# Substitutions in a minibinder against a bacterial GAF domain

The site on this bacterial GAF domain-containing protein is a largely helical surface where hydrophobic side chains lie among charged and polar ones. A binder has to cover the greasy parts without burying a charge that has no partner. The starting design is a 91-residue minibinder.

Target sequence: MSAPIHRLSVDELVPMVRSVLQTETDMIANMANIAALLFETLPQINWAGFYLWKEADRQLVLGPFQGRLACTRIPLGRGVCGTVAQNRETLVVPDVHAFPGHIACDAASESEIVLPVVARGALVGVLDIDSPVKDRFSDADRTRLKEVVSLLVATLEG

Starting binder: MSKLLKKLEKLLKAAEEAEKNGDEEGFKRIRKKLKKVLKEAKKNGENPEMVREMKIIIKFIQGSEEAEGFVALLKALFYKVLPFEEEEANQ

Folding the sequences together gives this model.
């Protein structure tokens, strides 16, 4: 997959997410559109999407995404996504090859950011974004992506 | 630059001005013009993929309650149309 010729600026991401989520309440639809907006606006990423928490199975299951084929299930505590699901804290991983227990779903990925999606105190899933470039995700990216998750969570709690 | 692109660029500039000035009437005029632009693109037999993309994005623009989101989505519309119209102009 390659970036569009006329990529939107990252400055447009949060306003677009806010507007797109204003009239839709379905979680899967909103997650799918968020993944699409992330993939269109963030430079130098190769995957953006959600994993959904399945309490009965104690694992994450692949949700809406953009990118190459991905792992379909990630156990709690495994890999970056499983660790975020367990600890409910955002992880910014500058080098995935240095992360203990990393699950390499796409060999092209070199860095990763994962954010928990928690609504009404319950884990809903995680937002996962990979880059083929080490140290891709800055503090500004983390702040911006936390706002995106907050907008999604608001639709789940309203 | 094609007629469609010129219209969209003009609308984008108008939306940016309306946001800057808090001009609610400006946004109402732009919404009406966007409906006409979409209708005209369908009537003229423009590329069906482009028209489909326009329809989706214009629907989100029409549902926008905040100026910043309106402007961002209109910018997205312009950049979605750009490749279709620039390729034709170069032939």

Nothing here is measured: all structures and outcomes come from computational prediction.

At the start, the binder's fourth helix lies along target Leu8, Glu12, Pro15 and Met16 and reaches Glu40. The preceding loop meets target Ser19 and Gln22, and binder Phe60, on helix 3, rests against target Val20. Each round changes the parent, meaning the best design so far. Substituted residues are always the binder's.

## Round 1: Glu68Phe, Ala72Tyr, Lys75Phe

All three sit on helix 4. Glu68 lies against target Pro15 and Ala72 against Glu12, while Lys75 touches Leu8 and forms a salt bridge with Glu12. The predicted verdict on this change is that it destabilizes binding.

The variant cannot be placed reliably on the target, so its contacts are unknown. The aromatic rings may crowd the interface, and phenylalanine cannot replace the lysine's charge. The parent stays.

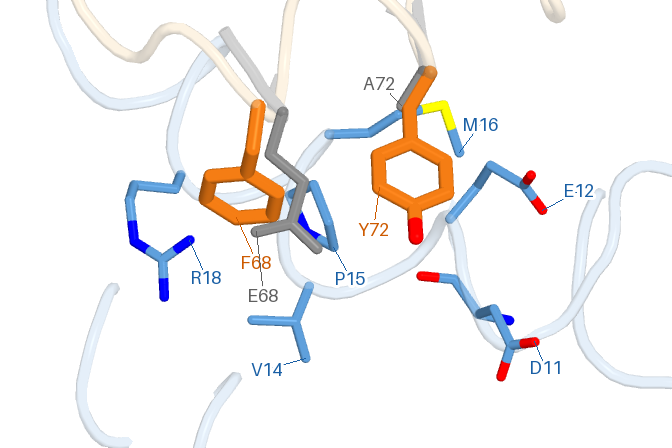
Ala72Tyr and Glu68Phe, overlaid on the parent's pose near target Glu12, Pro15 and Arg18, with old side chains gray, new ones orange and target residues blue. Each close-up shows one of several predicted models, with close polar atoms joined by dashes; some don't hold up in repeat predictions, and the text doesn't count them.

## Round 2: Glu68Met, Leu73Gln, Leu82Asn

Glu68 contacts target Pro15, Leu73 leans on Met16, and Leu82, farther along helix 4, has no consistent partner. Introduced into the binder, these substitutions compromise the predicted affinity.

No dependable binding mode emerges. A polar amide is plausibly a poorer neighbour for Met16 than leucine, although its effect cannot be separated from the others.

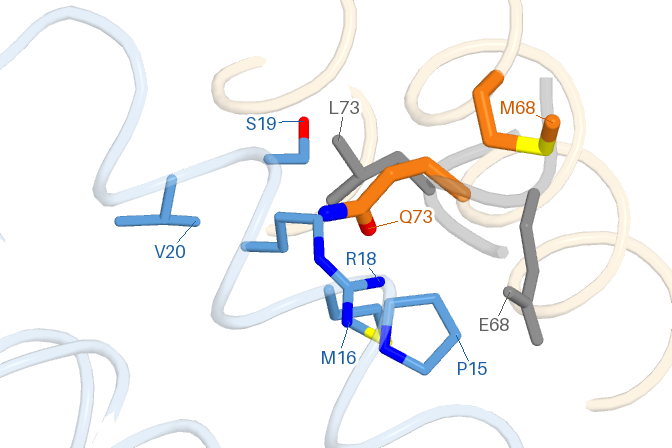
Leu73Gln and Glu68Met beside target Pro15, Met16 and Arg18.

## Round 3: Glu66Ser, Lys80Arg, Leu82Thr

Loop residue Glu66 grazes target Arg18 and Gln22. On helix 4, Lys80 pairs with target Glu40 and Leu82 has no lasting contact. Set against the parent, the variant is predicted to be a weaker binder.

Its position on the target is uncertain. Arginine keeps the positive charge and the other positions contribute little, so the contacts do not explain the loss.

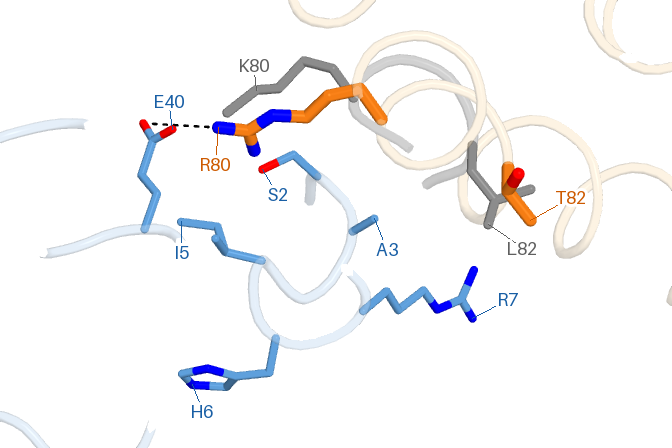
Lys80Arg and Leu82Thr with target Ile5, Arg7 and Glu40.

## Round 4: Glu68Tyr, Leu73Met, Glu86Gln

Glu68 and Leu73 cover target Pro15 and Met16 respectively, while Glu86, late in helix 4, holds nothing consistently. The substitutions weaken modelled binding.

The complex is poorly defined. Methionine preserves the hydrophobic character of position 73, but tyrosine removes an acid near target Arg18, which may be costly.

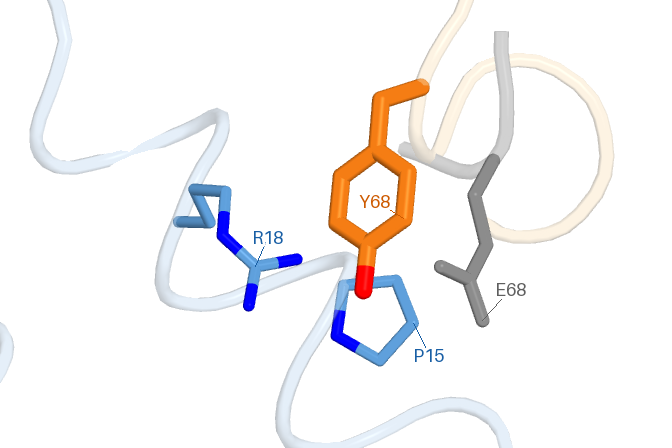
Glu68Tyr, overlaid on the parent's pose, with target Pro15 and Arg18.

## Round 5: Ala72Ser, Tyr79Phe, Lys80Leu

Ala72 sits against target Glu12, Tyr79 on the same helix brushes Leu8, and Lys80 bridges to Glu40. After these substitutions, the expected affinity is lower.

The model finds no trustworthy arrangement. Leucine cannot form the salt bridge to Glu40, which is one possible cause.

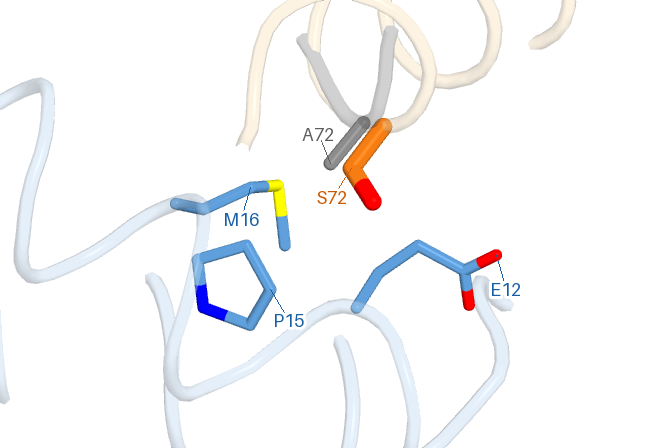
Ala72Ser, overlaid on the parent's pose, among target Glu12, Pro15 and Met16.

## Round 6: Glu65Ala, Glu68Asp, Tyr79Ala

Loop residue Glu65 rests on target Gln22 and hydrogen-bonds to it through the backbone. Glu68 meets Pro15, and Tyr79 lightly contacts Leu8. The computed verdict is a less stable complex.

The docking is unresolved. Aspartate retains the charge at 68, whereas the alanines strip away side chains that could cover Gln22 and Leu8, so lost surface may be responsible.

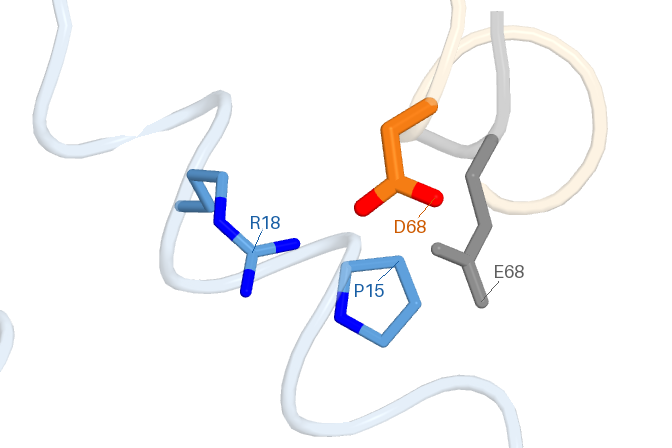
Glu68Asp, overlaid on the parent's pose, next to target Pro15 and Arg18.

## Round 7: Glu68Leu, Gly69Ala, Pro83Arg

On helix 4, Glu68 contacts target Pro15, Gly69 skims Pro15 and Ser19, and Pro83 has no regular partner. With these substitutions in the binder, predicted affinity is compromised.

No clear pose results. The acid at 68 is gone again, and even a methyl group at 69 may intrude where the helices approach each other.

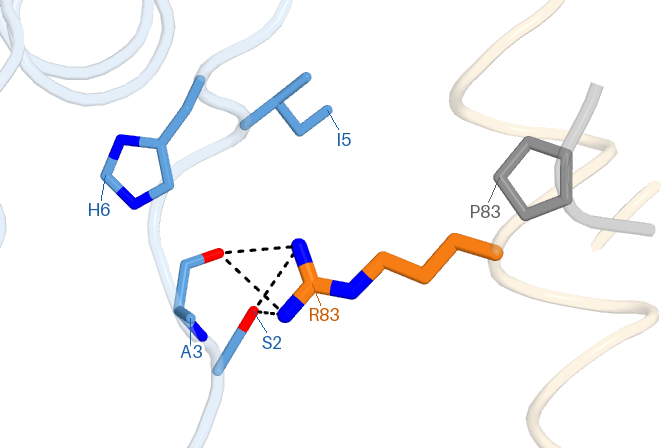
Pro83Arg near target Ser2, Ala3, Ile5 and His6.

## Round 8: Ala72Gly, Tyr79His, Leu82Ile

Ala72 touches target Glu12, Tyr79 just reaches Leu8, and Leu82 is not steadily engaged. This variant is modelled as a weaker binder than the parent.

Its placement is unreliable. Glycine removes a contacting methyl group and tends to loosen helices, while histidine offers Leu8 a smaller, more polar ring. Either could matter.

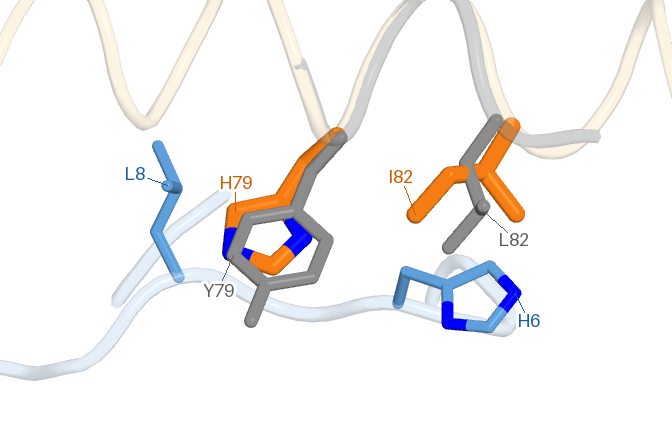
Tyr79His and Leu82Ile, overlaid on the parent's pose, with target His6 and Leu8.

## Round 9: Gly69Asn, Ala72Leu, Tyr79Phe

Gly69 lies close to target Pro15 and Ser19, Ala72 abuts Glu12, and Tyr79 grazes Leu8. Together the substitutions are predicted to weaken binding.

The variant does not settle convincingly on the target. Enlarging two small residues on the same helix face may push the helix away. The starting design remains the parent.

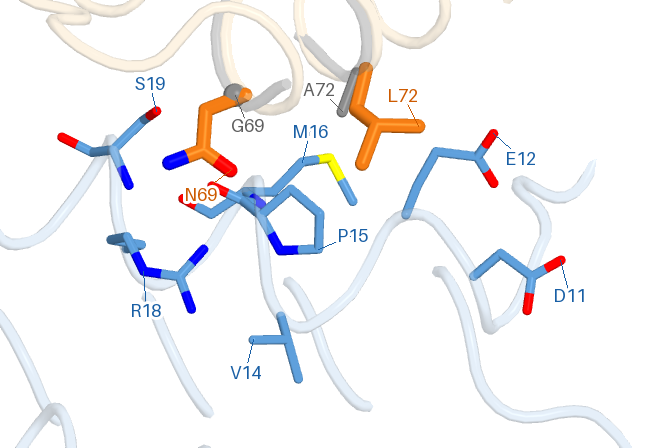
Ala72Leu and Gly69Asn, overlaid on the parent's pose, facing target Glu12, Pro15, Met16 and Ser19.

## Round 10: Gly63Asp, Glu65Arg, Ala76Asn

Gly63, at the end of helix 3, brushes target Gln22 and Thr23. Glu65 holds Gln22, and Ala76 on helix 4 contacts Leu8. After the change, computed affinity is lower.

The binding geometry is in doubt. Asparagine puts a polar group beside hydrophobic Leu8, and arginine at 65 may be repelled by nearby target Arg18.

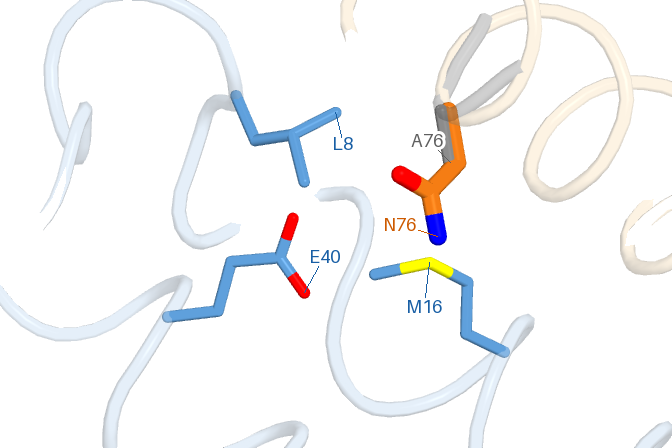
Ala76Asn with target Leu8, Met16 and Glu40.

## Round 11: Glu65Ser, Glu66Phe, Glu68Asp

Glu65 contacts target Gln22, including a backbone hydrogen bond. Glu66 only skims Arg18 and Gln22, and Glu68 lies on Pro15. The predicted verdict is that the change stabilizes binding, and the variant becomes the parent.

Ser65 keeps the backbone bond and adds another hydrogen bond to Gln22. Phe66 lies against Arg18 and Gln22, whose long side chains can support an aromatic ring. Asp68 still touches Pro15 and now forms a salt bridge with Arg18. Elsewhere, binder Tyr79 settles onto Leu8.

Glu68Asp also appears in the weaker round 6 variant, so it does not guarantee a gain. The benefit probably depends on its companions.

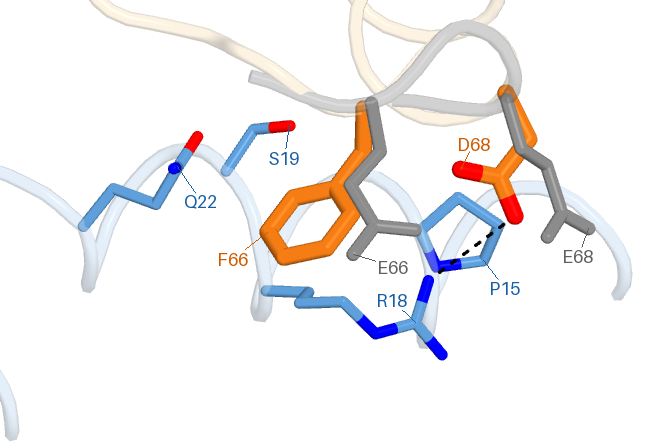
Glu66Phe and Glu68Asp with target Pro15, Arg18 and Gln22.

## Round 12: Lys42Glu, Ala76Met, Phe84Tyr

In the new parent, Ala76 makes only glancing contact with target Leu8 and Met16. Lys42 on helix 2 and Phe84 on helix 4 have no stable partners. Introduced together, the substitutions improve predicted affinity and are carried forward.

Met76 nestles against Leu8, Met16 and Leu37, while Glu42 and Tyr84 remain unengaged. A flexible hydrophobic chain filling this patch is the likeliest explanation, consistent with the loss seen alongside polar asparagine, though no variant isolates it.

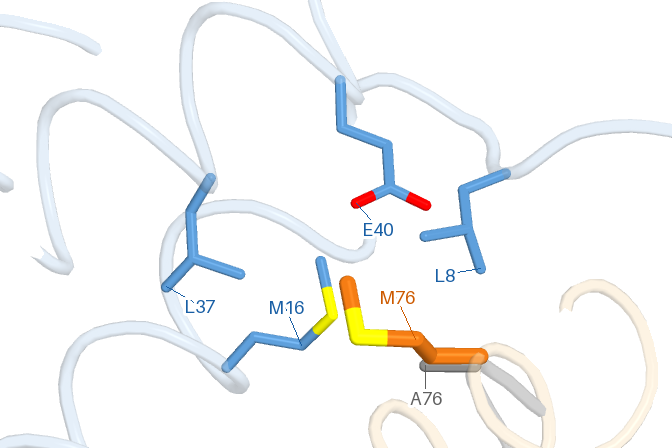
Ala76Met among target Leu8, Met16, Leu37 and Glu40.

## Round 13: Gln62Ile, Leu82Glu, Pro83Arg

Gln62 on helix 3 and Leu82 and Pro83 on helix 4 all lack persistent target contacts. Against the parent, the variant is predicted to be a stronger binder, and it takes over.

Glu82 forms a salt bridge with target Arg7, and Arg83 brushes the stretch from Ser2 to Ile5. Ile62 has no steady partner, but binder Glu49 gains a hydrogen bond to the backbone of target Met1. The interface thus extends along the target's N-terminus. The new charge pair is a plausible contributor, since the uncharged replacements at 82 all occur in weaker variants. Pro83Arg also features in the round 7 loss, leaving its own value unclear.

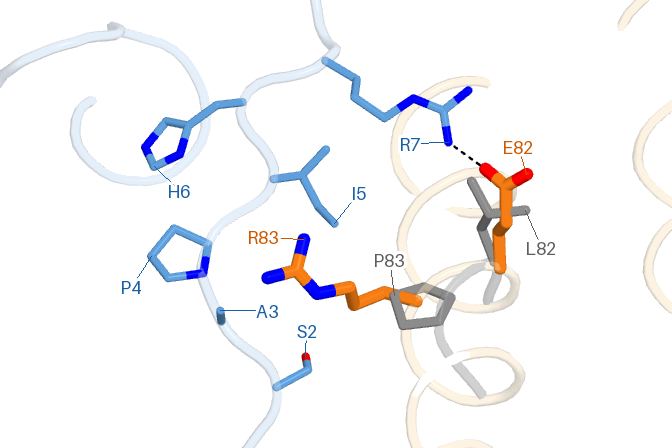
Pro83Arg and Leu82Glu alongside target Ser2 to Arg7.

## Round 14: Phe70Leu, Ala72Glu, Lys75Leu

On helix 4, Phe70 grazes target Ser19, Ala72 now fits against Glu12 and Met16, and Lys75 lies along Glu12 and pairs with its charge. The substitutions greatly weaken modelled binding, so the parent stays.

No credible pose remains. The variant both removes the positive partner of Glu12 and sets another acid beside it, which probably creates repulsion.

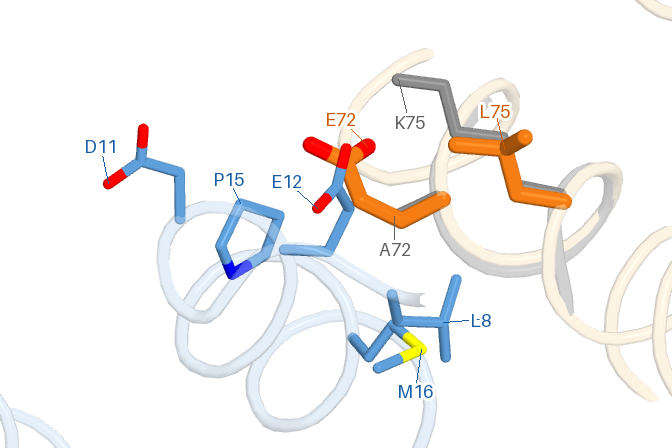
Ala72Glu and Lys75Leu, overlaid on the parent's pose, near target Leu8, Glu12 and Met16.

## Round 15: Ala72Phe, Lys75Pro, Arg83Met

Ala72 contacts target Glu12 and Met16, Lys75 bridges to Glu12, and Arg83 lightly touches Ser2 to Ile5. After these substitutions, expected affinity is far lower, and they are dropped.

The binder can no longer be positioned with confidence. Phenylalanine may be too large for its space, while proline removes the salt bridge and is likely to distort helix 4.

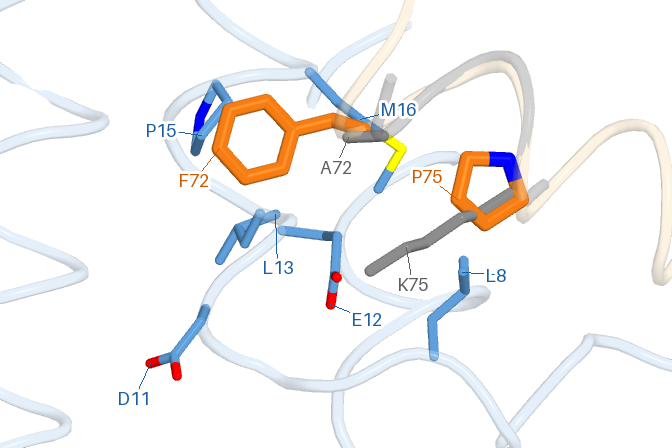
Ala72Phe and Lys75Pro, overlaid on the parent's pose, near target Leu8, Glu12, Pro15 and Met16.

## The resulting design

The best design is the round 13 variant, which carries every substitution from rounds 11, 12 and 13. It is predicted to bind far better than the start, with a confidently modelled interface.

Final binder: MSKLLKKLEKLLKAAEEAEKNGDEEGFKRIRKKLKKVLKEAEKNGENPEMVREMKIIIKFIIGSSFADGFVALLKMLFYKVERYEEEEANQ

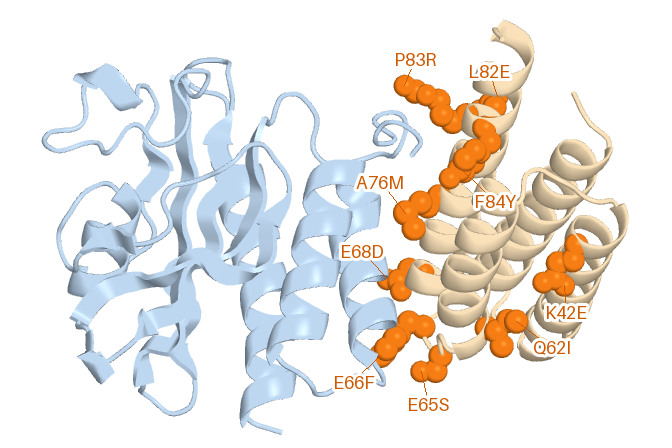
The final complex, with the target pale blue, the binder pale orange and side chains that differ from the start as orange spheres.

## What this target wants

The predictions favor a helix with a hydrophobic centre. Binder Leu73 covers target Met16, Met76 reaches Leu8, Met16 and Leu37, and Tyr79 lies over Ile5, Arg7 and Leu8. Around this centre they favor complementary charges: acids at binder 68 and 82 for target Arg18 and Arg7, and lysines at 75 and 80 for Glu12 and Glu40.

At one end, binder Ser64 and Ser65 offer hydrogen bonds to target Ser19 and Gln22, while Phe60 covers Val20 and Phe66 covers Arg18 and Gln22. At the other, binder Glu49 and Tyr84 meet target Met1 and Ser2.

The predictions argue for keeping Gly69 and Ala72, since every variant replacing either fares worse, even with serine or glycine at 72. They also disfavor losing the charge at 68, 75 or 80, placing polar amides at 73 or 76, and putting an acid beside target Glu12. Because substitutions always come in threes, these preferences are inferred from combinations.